Client: How does an antibody grip a helical surface where exposed aromatic rings, which favor burial, lie among charged side chains that need water or a partner? My target is a bacterial restriction system protein with an Mrr-like N-terminal domain.

Target sequence: MIKREELQDWVIAALKESGGSASIAEVARHIWINHENDLLASGELFFTWQYDMRWACTRLRERNIVQAAAESKRGIWTLSRL

Starting antibody Fv: VH: QVQLVQSGAEVKKPGASVKVSCKASGYTFTRYAMHWVRQAPGQGLEWMGYIYAKKGMTKYNEKFKGKATMTSDTSASTAYMELSSLRSDDTAVYYCAREDVWYWLIDYWGQGTTVTVSS VL: DIVMTQSPSTLSASVGDRVTITCKASQSGFGVYAWYQQKPGKAPKLLISDELEHLSGVPSRFSGSGSGTEFTLTISSLQPDDFATYFCQQFDPGLLTFGQGTKLEIK

Predicted complex (target, then binder):
């Protein structure tokens, strides 16, 4: 059963596979293509996953894994260096 | 090439039911969610809910639980919305609309189906 | 339960004017915002989403901006075809919410 916490790992994987930076829609596409069946089996997460994906990015920014919103273009998520 | 073609206008008495259809073409029906939105005369847009046809998964606006029932027929690429126990304040135009899950937005709308409820 | 409030409800303007329509959400946080145009007797049409870099078939005079709870649609130079009703929309967890609409009328 997929939980909200696993979305952080999916966002990281999407960004890594996109060369460290991607638009929010590109991250969503990567998650959907790779995890559609997991989302369909998840219950409530299927209905909320795009919202939860954006919250996952907020958590990653608080952890300094993703660059802060002020350091990025609008709608672009970028992995932090180091 | 994406098209959503809805069934024709309906005139109903209070207490009756109506079933509106929305036939999709130009895309893989089971890979997108279909929303239903109503617009009462002279009023704004009110979201009713959606169905994701691949598993028949539905989500309803709380206001329409018990009033609206959303179903689909994947072999016909058609979504349905049934309204029960019609009242005069159910008079509205009802739209089906497709959600693009990657952009999380409504990208195509049906032409609308007018349902008039009058005695 | 987020309420989307648009202002103004009606806006009168002339061809060539720059206009701005504002939409406010009742709660802070984030969501995906979109703007729709609706002409009488027609279905709404997507104009702008804050997540789209380019939206095919939408004239460049339409732009959106905003953050937090306040979002705007700007039309830089009104054309005759732009007189319509405009709705903002926000996606919430499992829900959609529309603003009340802004009717843009010829002055």

Consultant: Every structure here is modeled, so each effect on binding is a prediction, not a measurement. H: and L: mark the antibody's heavy and light chains, target residues have no prefix, and numbering is sequential along each chain.

Initially, CDR-H2 covers W32, E36, L40, F46 and F47. CDR-H3 reaches from A25, R29 and W32 across to Q50, Y51 and R54, while the light chain meets I24, F47, T48, Y51 and R54. This is our first template, the running best on which each candidate is built.

Client: What about H:R31H+L:G94Y? H:R31 in CDR-H1 has no stable contact, and L:G94 in CDR-L3 hydrogen-bonds to F47, backbone to backbone.

Consultant: Computed binding goes down, and no reliable bound arrangement emerges. A tyrosine may be too bulky beside F47, but either substitution could be responsible.

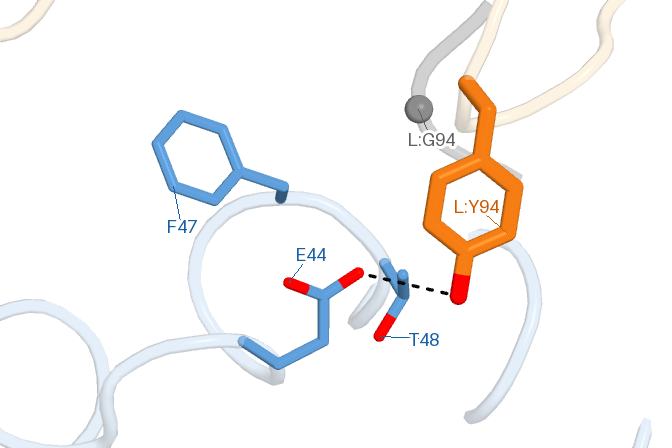
L:G94Y is shown with the old residue in gray, the new in orange, and target residues E44, F47 and T48 in blue. Throughout, dashed lines are the polar contacts of just the one model drawn; a bond that most other predictions lack is treated as absent in the text.

Client: H:W104 in CDR-H3 lies against Q50, Y51 and R54 and hydrogen-bonds to Q50. What does H:W104N do?

Consultant: Predicted binding is essentially unchanged. The asparagine only grazes Q50, while L:F91 now meets Y51, which may compensate for the missing ring. The template keeps its tryptophan.

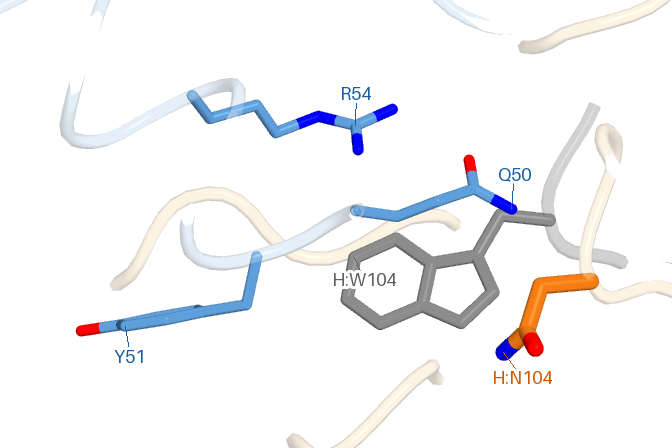
H:W104N is shown beside Q50, Y51 and R54.

Client: And H:Y103P next door, where the tyrosine rests on A25?

Consultant: That is predicted to be harmful, and the antibody's placement becomes uncertain. Proline removes the aromatic ring and restricts the backbone, so it may disturb the neighboring CDR-H3 residues too.

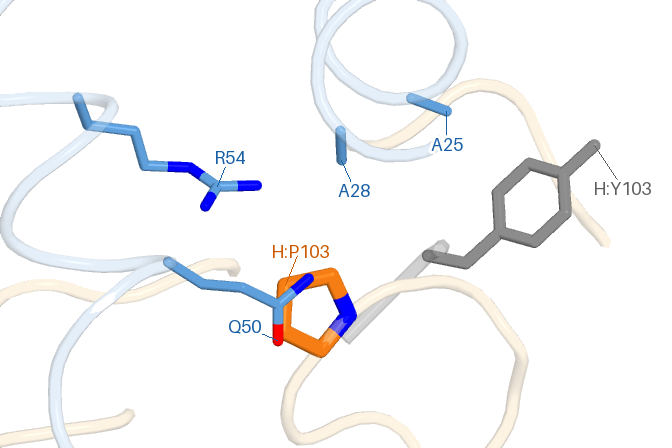
H:Y103P is overlaid on the template's pose near A25, A28, Q50 and R54.

Client: Take H:Y52R+H:Y103R. H:Y52 in CDR-H2 sits against W32, L40 and F46 and hydrogen-bonds to E36, while H:Y103 meets A25.

Consultant: Predicted binding is reduced, with no dependable pose to inspect. Arginine could in principle pair with E36, but it is probably a poor replacement for a ring among hydrophobic neighbors. The two substitutions cannot be judged separately.

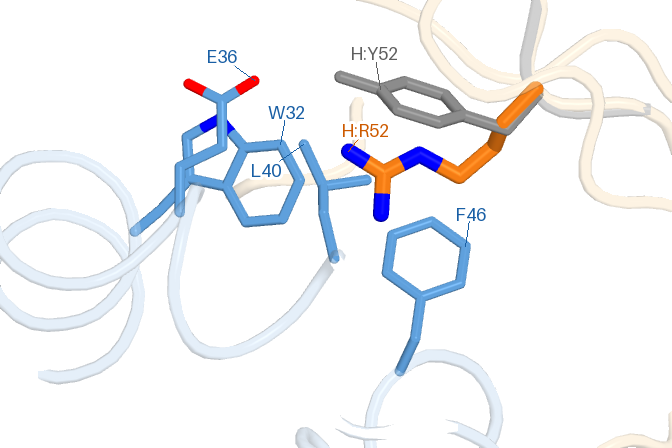
H:Y52R is overlaid on the template's pose among W32, E36, L40 and F46.

Client: How does H:W104T+L:P93W fare? The tryptophan covers Q50, Y51 and R54, and the CDR-L3 proline touches T48 and Y51.

Consultant: Computed binding goes down, and the new contacts are unresolved. Since H:104 tolerates asparagine, I suspect the large ring replacing a compact proline, though threonine is not examined alone.

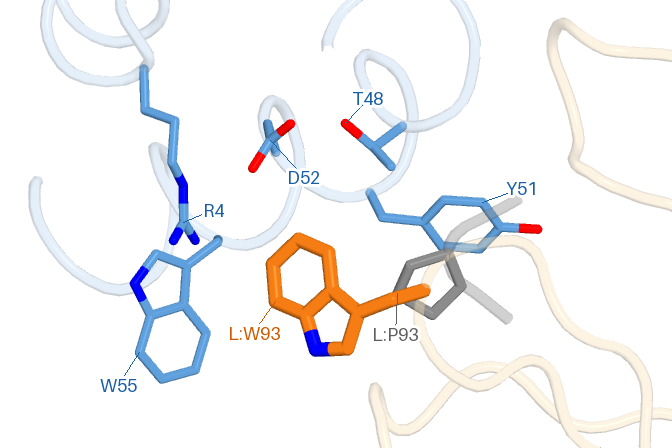
L:P93W is shown near T48, Y51, D52 and W55.

Client: L:E51 in CDR-L2 touches I24 and forms a salt bridge with R54. What happens with L:E51L?

Consultant: The substitution is predicted to be harmful, and leaves no trustworthy pose. Leucine might suit I24, but it cannot balance the charge of R54, so the missing salt bridge is the likely cost.

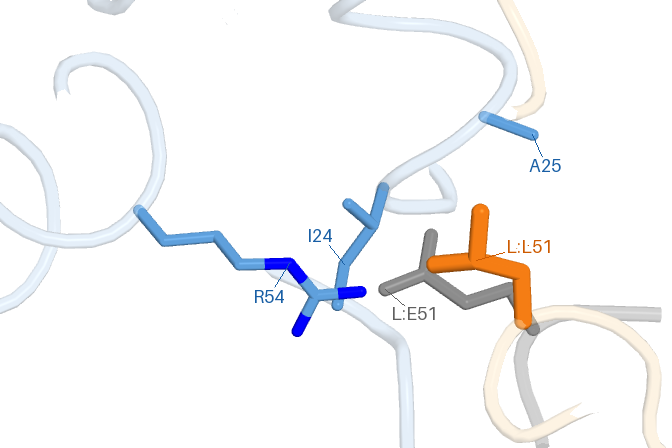
L:E51L is shown with I24, A25 and R54.

Client: Consider H:W102I+L:F30Y. H:W102 in CDR-H3 lies against R29 and W32, and L:F30 in CDR-L1 just brushes Y51, R54 and W55.

Consultant: Computed binding goes up sharply, and this becomes the template. H:I102 keeps the contacts with R29 and W32 and adds a backbone hydrogen bond to Q50, while L:Y30 settles against Y51, R54 and W55. The smaller isoleucine may let its backbone approach Q50, and the tyrosine may fill its patch better, but neither can take sole credit.

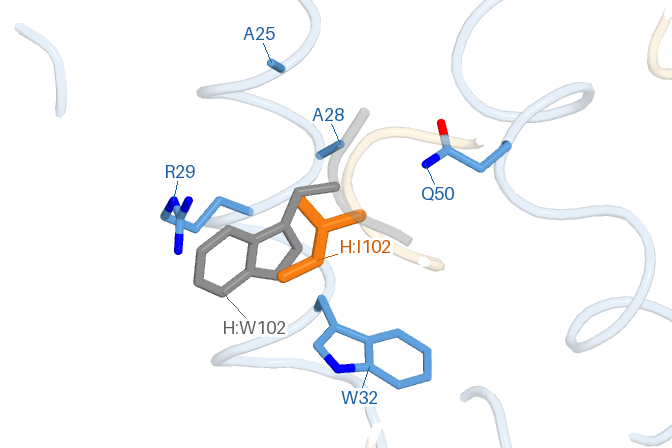
H:W102I is shown near R29, W32 and Q50.

Client: On that template, what about H:T58A? This CDR-H2 threonine hardly reaches F47.

Consultant: It is predicted to be harmless. Alanine makes the same marginal contact, suggesting that this side chain contributes little. The template stays as it is.

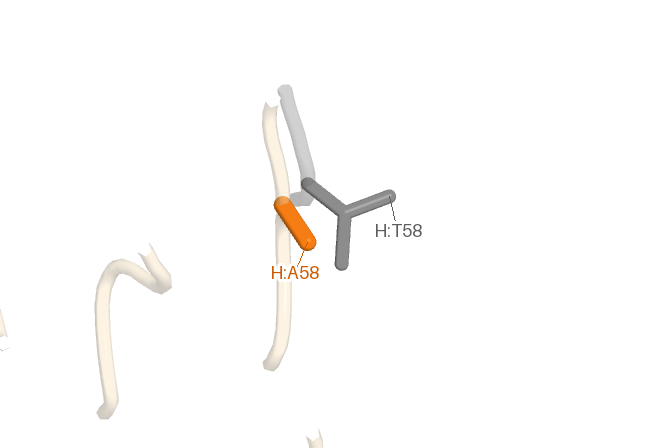
H:T58A is shown with no target residue close enough to draw.

Client: And H:W104N in this background, where the tryptophan still lies along Q50, Y51 and R54?

Consultant: Again, predicted binding is about unchanged. Asparagine touches only Q50, and H:Y52 loses its hydrogen bond to E36. Neither that bond nor the large ring appears essential, but the substitution is not carried forward.

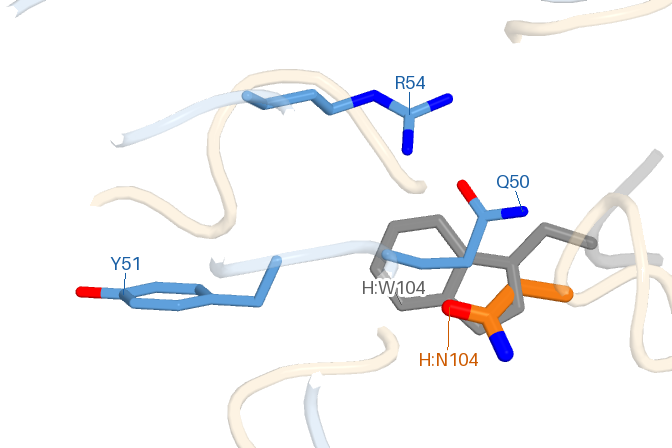
H:W104N is shown in the newer template with Q50, Y51 and R54.

Client: What of H:M57V+L:Y30N? The CDR-H2 methionine covers F46 and F47, and the tyrosine covers Y51, R54 and W55.

Consultant: Together they reduce predicted binding. Both new residues keep those partners, and L:N30 even hydrogen-bonds to the backbone of R54, but H:I102 loses its backbone bond to Q50. That loss, or looser packing by shorter side chains, may outweigh the new bond.

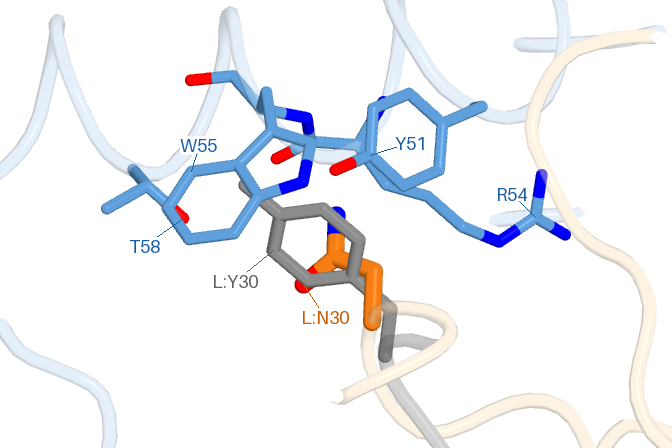
L:Y30N is shown beside Y51, R54, W55 and T58.

Client: Suppose the candidate is H:I102S+H:W104S. The isoleucine meets R29 and W32 and bonds to Q50 through its backbone, and the tryptophan meets Q50, Y51 and R54.

Consultant: Computed binding goes down steeply, with no convincing placement on the target. Two small polar residues probably leave CDR-H3 too little nonpolar surface to bury, although their separate shares are unknown.

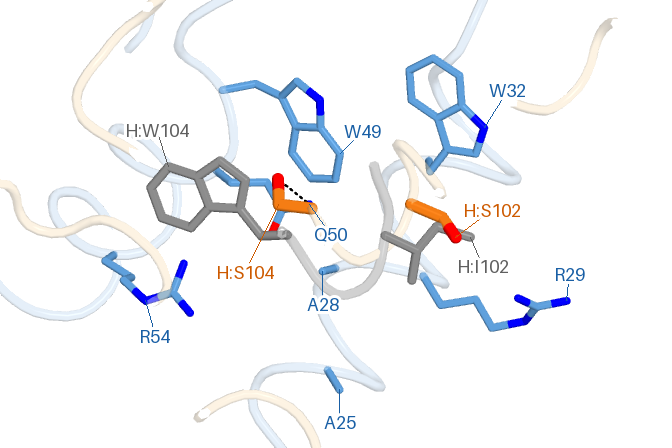
H:I102S+H:W104S is shown near R29, W32, Q50 and R54.

Client: What if H:W104D alone replaces that ring beside Q50, Y51 and R54?

Consultant: Predicted binding is reduced. Aspartate touches only Q50, as the tolerated asparagine does, and forms no salt bridge with R54. The two are similar in size, so the likely penalty is partly burying a negative charge without a partner.

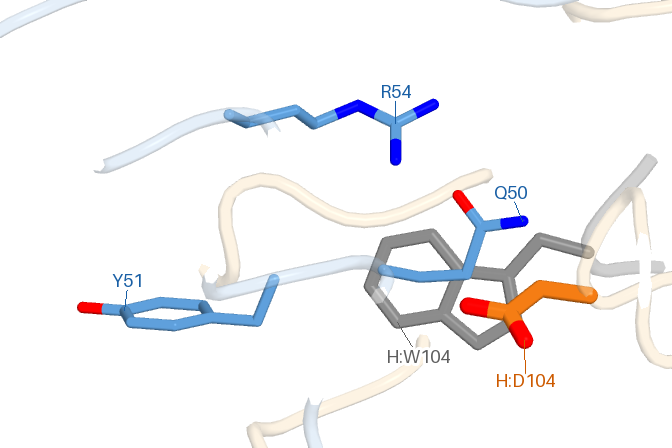
H:W104D is shown with Q50, Y51 and R54.

Client: How about L:Y30Q, at the tyrosine facing Y51, R54 and W55?

Consultant: This one is predicted to be harmless, though the template retains tyrosine. Glutamine reaches the same residues, which suggests that spanning the patch matters more than being aromatic.

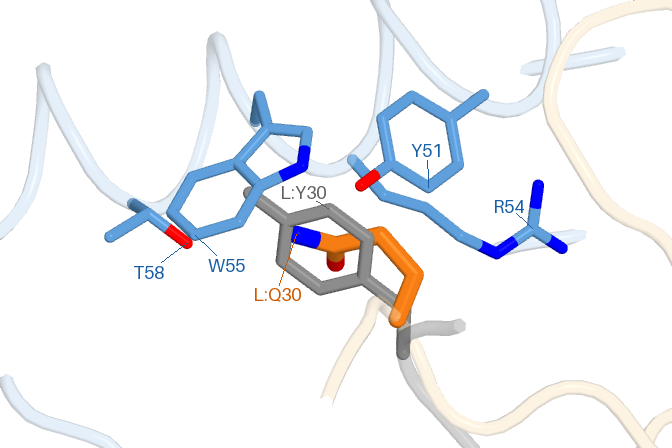
L:Y30Q is shown against Y51, R54, W55 and T58.

Client: L:G94 has that backbone hydrogen bond with F47. What follows from L:G94V?

Consultant: Computed binding stays about level, and glycine remains in the template. Valine has no lasting target contact, while H:I102 gains one with A28. The F47 bond therefore seems dispensable, or its loss is offset.

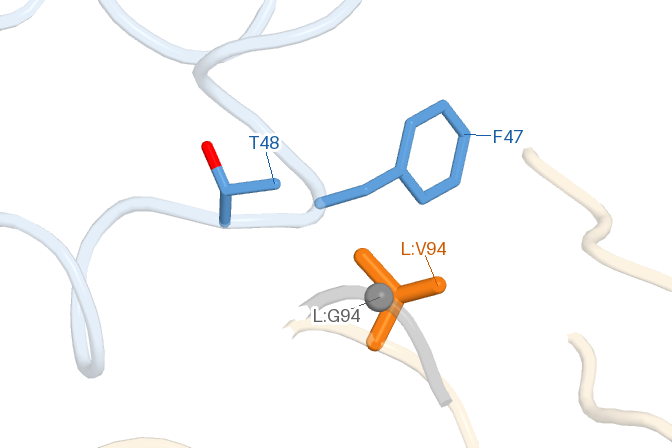
L:G94V is shown near F47 and T48.

Client: And H:I102V+L:P93L? The isoleucine contacts R29, W32 and Q50, and in this template the proline rests on Y51.

Consultant: Predicted binding is greatly reduced. Yet valine keeps its partners, including the Q50 backbone bond, and adds A28. Leucine still meets Y51, now joined by L:D92, while H:W104 loses R54. These contacts hardly explain so large a drop. Proline may be holding CDR-L3 in shape, but the valine could also be at fault.

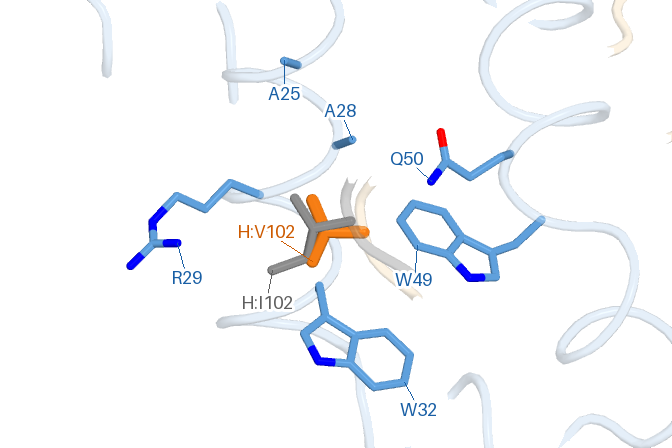
H:I102V is shown with A28, R29, W32 and Q50.

Client: What does H:W104D+L:Y30D give? Both old residues touch Y51 and R54, with the tryptophan also on Q50 and the tyrosine on W55.

Consultant: The pair is predicted to be harmful. H:D104 touches only Q50. L:D30 contacts R54 and makes a backbone hydrogen bond to it, but leaves Y51 and W55. H:I102 gains A28 and loses its Q50 bond, and the bond from H:Y52 to E36 also disappears. H:W104D is unfavorable alone, so the effect of L:Y30D is unclear.

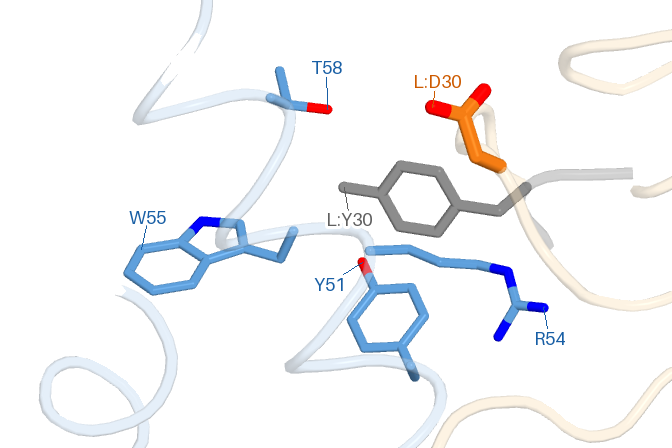
L:Y30D is shown beside Y51, R54, W55 and T58.

Client: L:G29 in CDR-L1 only skims Y51. What about L:G29P?

Consultant: Predicted binding is greatly improved, and the substitution joins the template. Proline also only skims Y51, so its contacts do not explain the gain. Replacing flexible glycine may hold the loop in a shape that presents neighboring L:Y30 to the target.

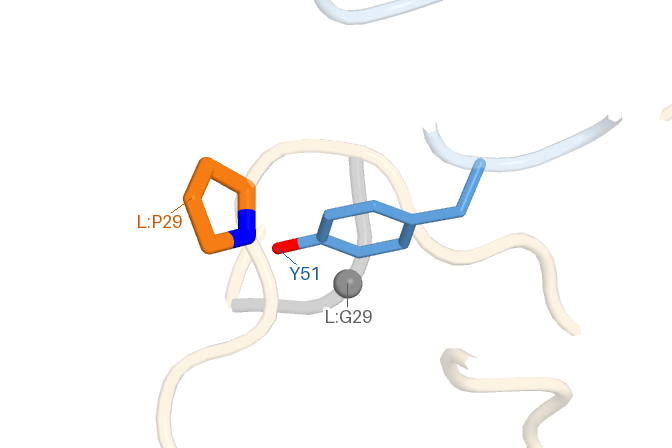
L:G29P is shown near Y51, with the previous antibody overlaid on the new pose.

Client: Which design comes out best overall?

Consultant: The one carrying H:W102I+L:F30Y+L:G29P. Its computed binding is far above the starting design's, and its interface is modeled with confidence.

Final sequence: VH: QVQLVQSGAEVKKPGASVKVSCKASGYTFTRYAMHWVRQAPGQGLEWMGYIYAKKGMTKYNEKFKGKATMTSDTSASTAYMELSSLRSDDTAVYYCAREDVIYWLIDYWGQGTTVTVSS VL: DIVMTQSPSTLSASVGDRVTITCKASQSPYGVYAWYQQKPGKAPKLLISDELEHLSGVPSRFSGSGSGTEFTLTISSLQPDDFATYFCQQFDPGLLTFGQGTKLEIK

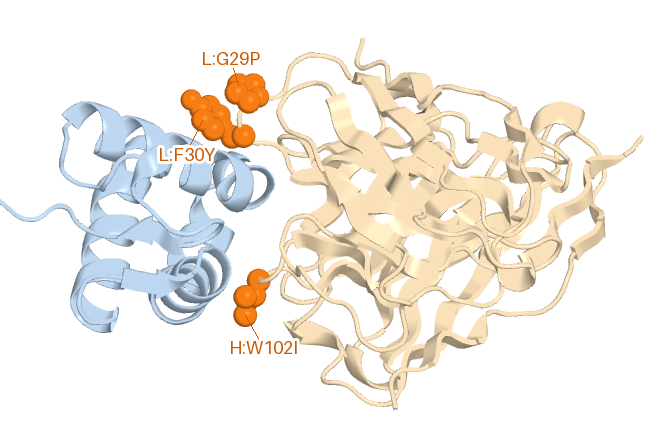
The final complex is shown with the target in pale blue, the antibody in pale orange, and side chains that differ from the start as orange spheres.

Client: So what does this target want from a binder?

Consultant: The predictions favor covering its aromatic and aliphatic surface while giving charges specific partners. In the final model, H:Y50, H:Y52 and H:M57 cover the patch formed by W32, L40, F46 and F47. H:K54 and H:K59 pair with E36 and E44, though neither lysine is varied. An acid at L:51 facing R54 is favored over leucine.

In CDR-H3, the favored arrangement has isoleucine at H:102 against R29 and W32, tyrosine at H:103 on A25, and backbone bonds from H:V101 and H:I102 to Q50. H:104 accepts tryptophan or neutral asparagine. In CDR-L1, the predictions favor proline at L:29, followed by a side chain that spans Y51, R54 and W55, as tyrosine does and, in the earlier template, glutamine.

They disfavor aspartate at H:104 and proline at H:103, so the value of a rigid residue depends on where it sits. With less certainty, because the substitutions come in pairs, they also argue against arginine at H:52, shrinking H:102 below isoleucine, and replacing L:P93 with something bulkier.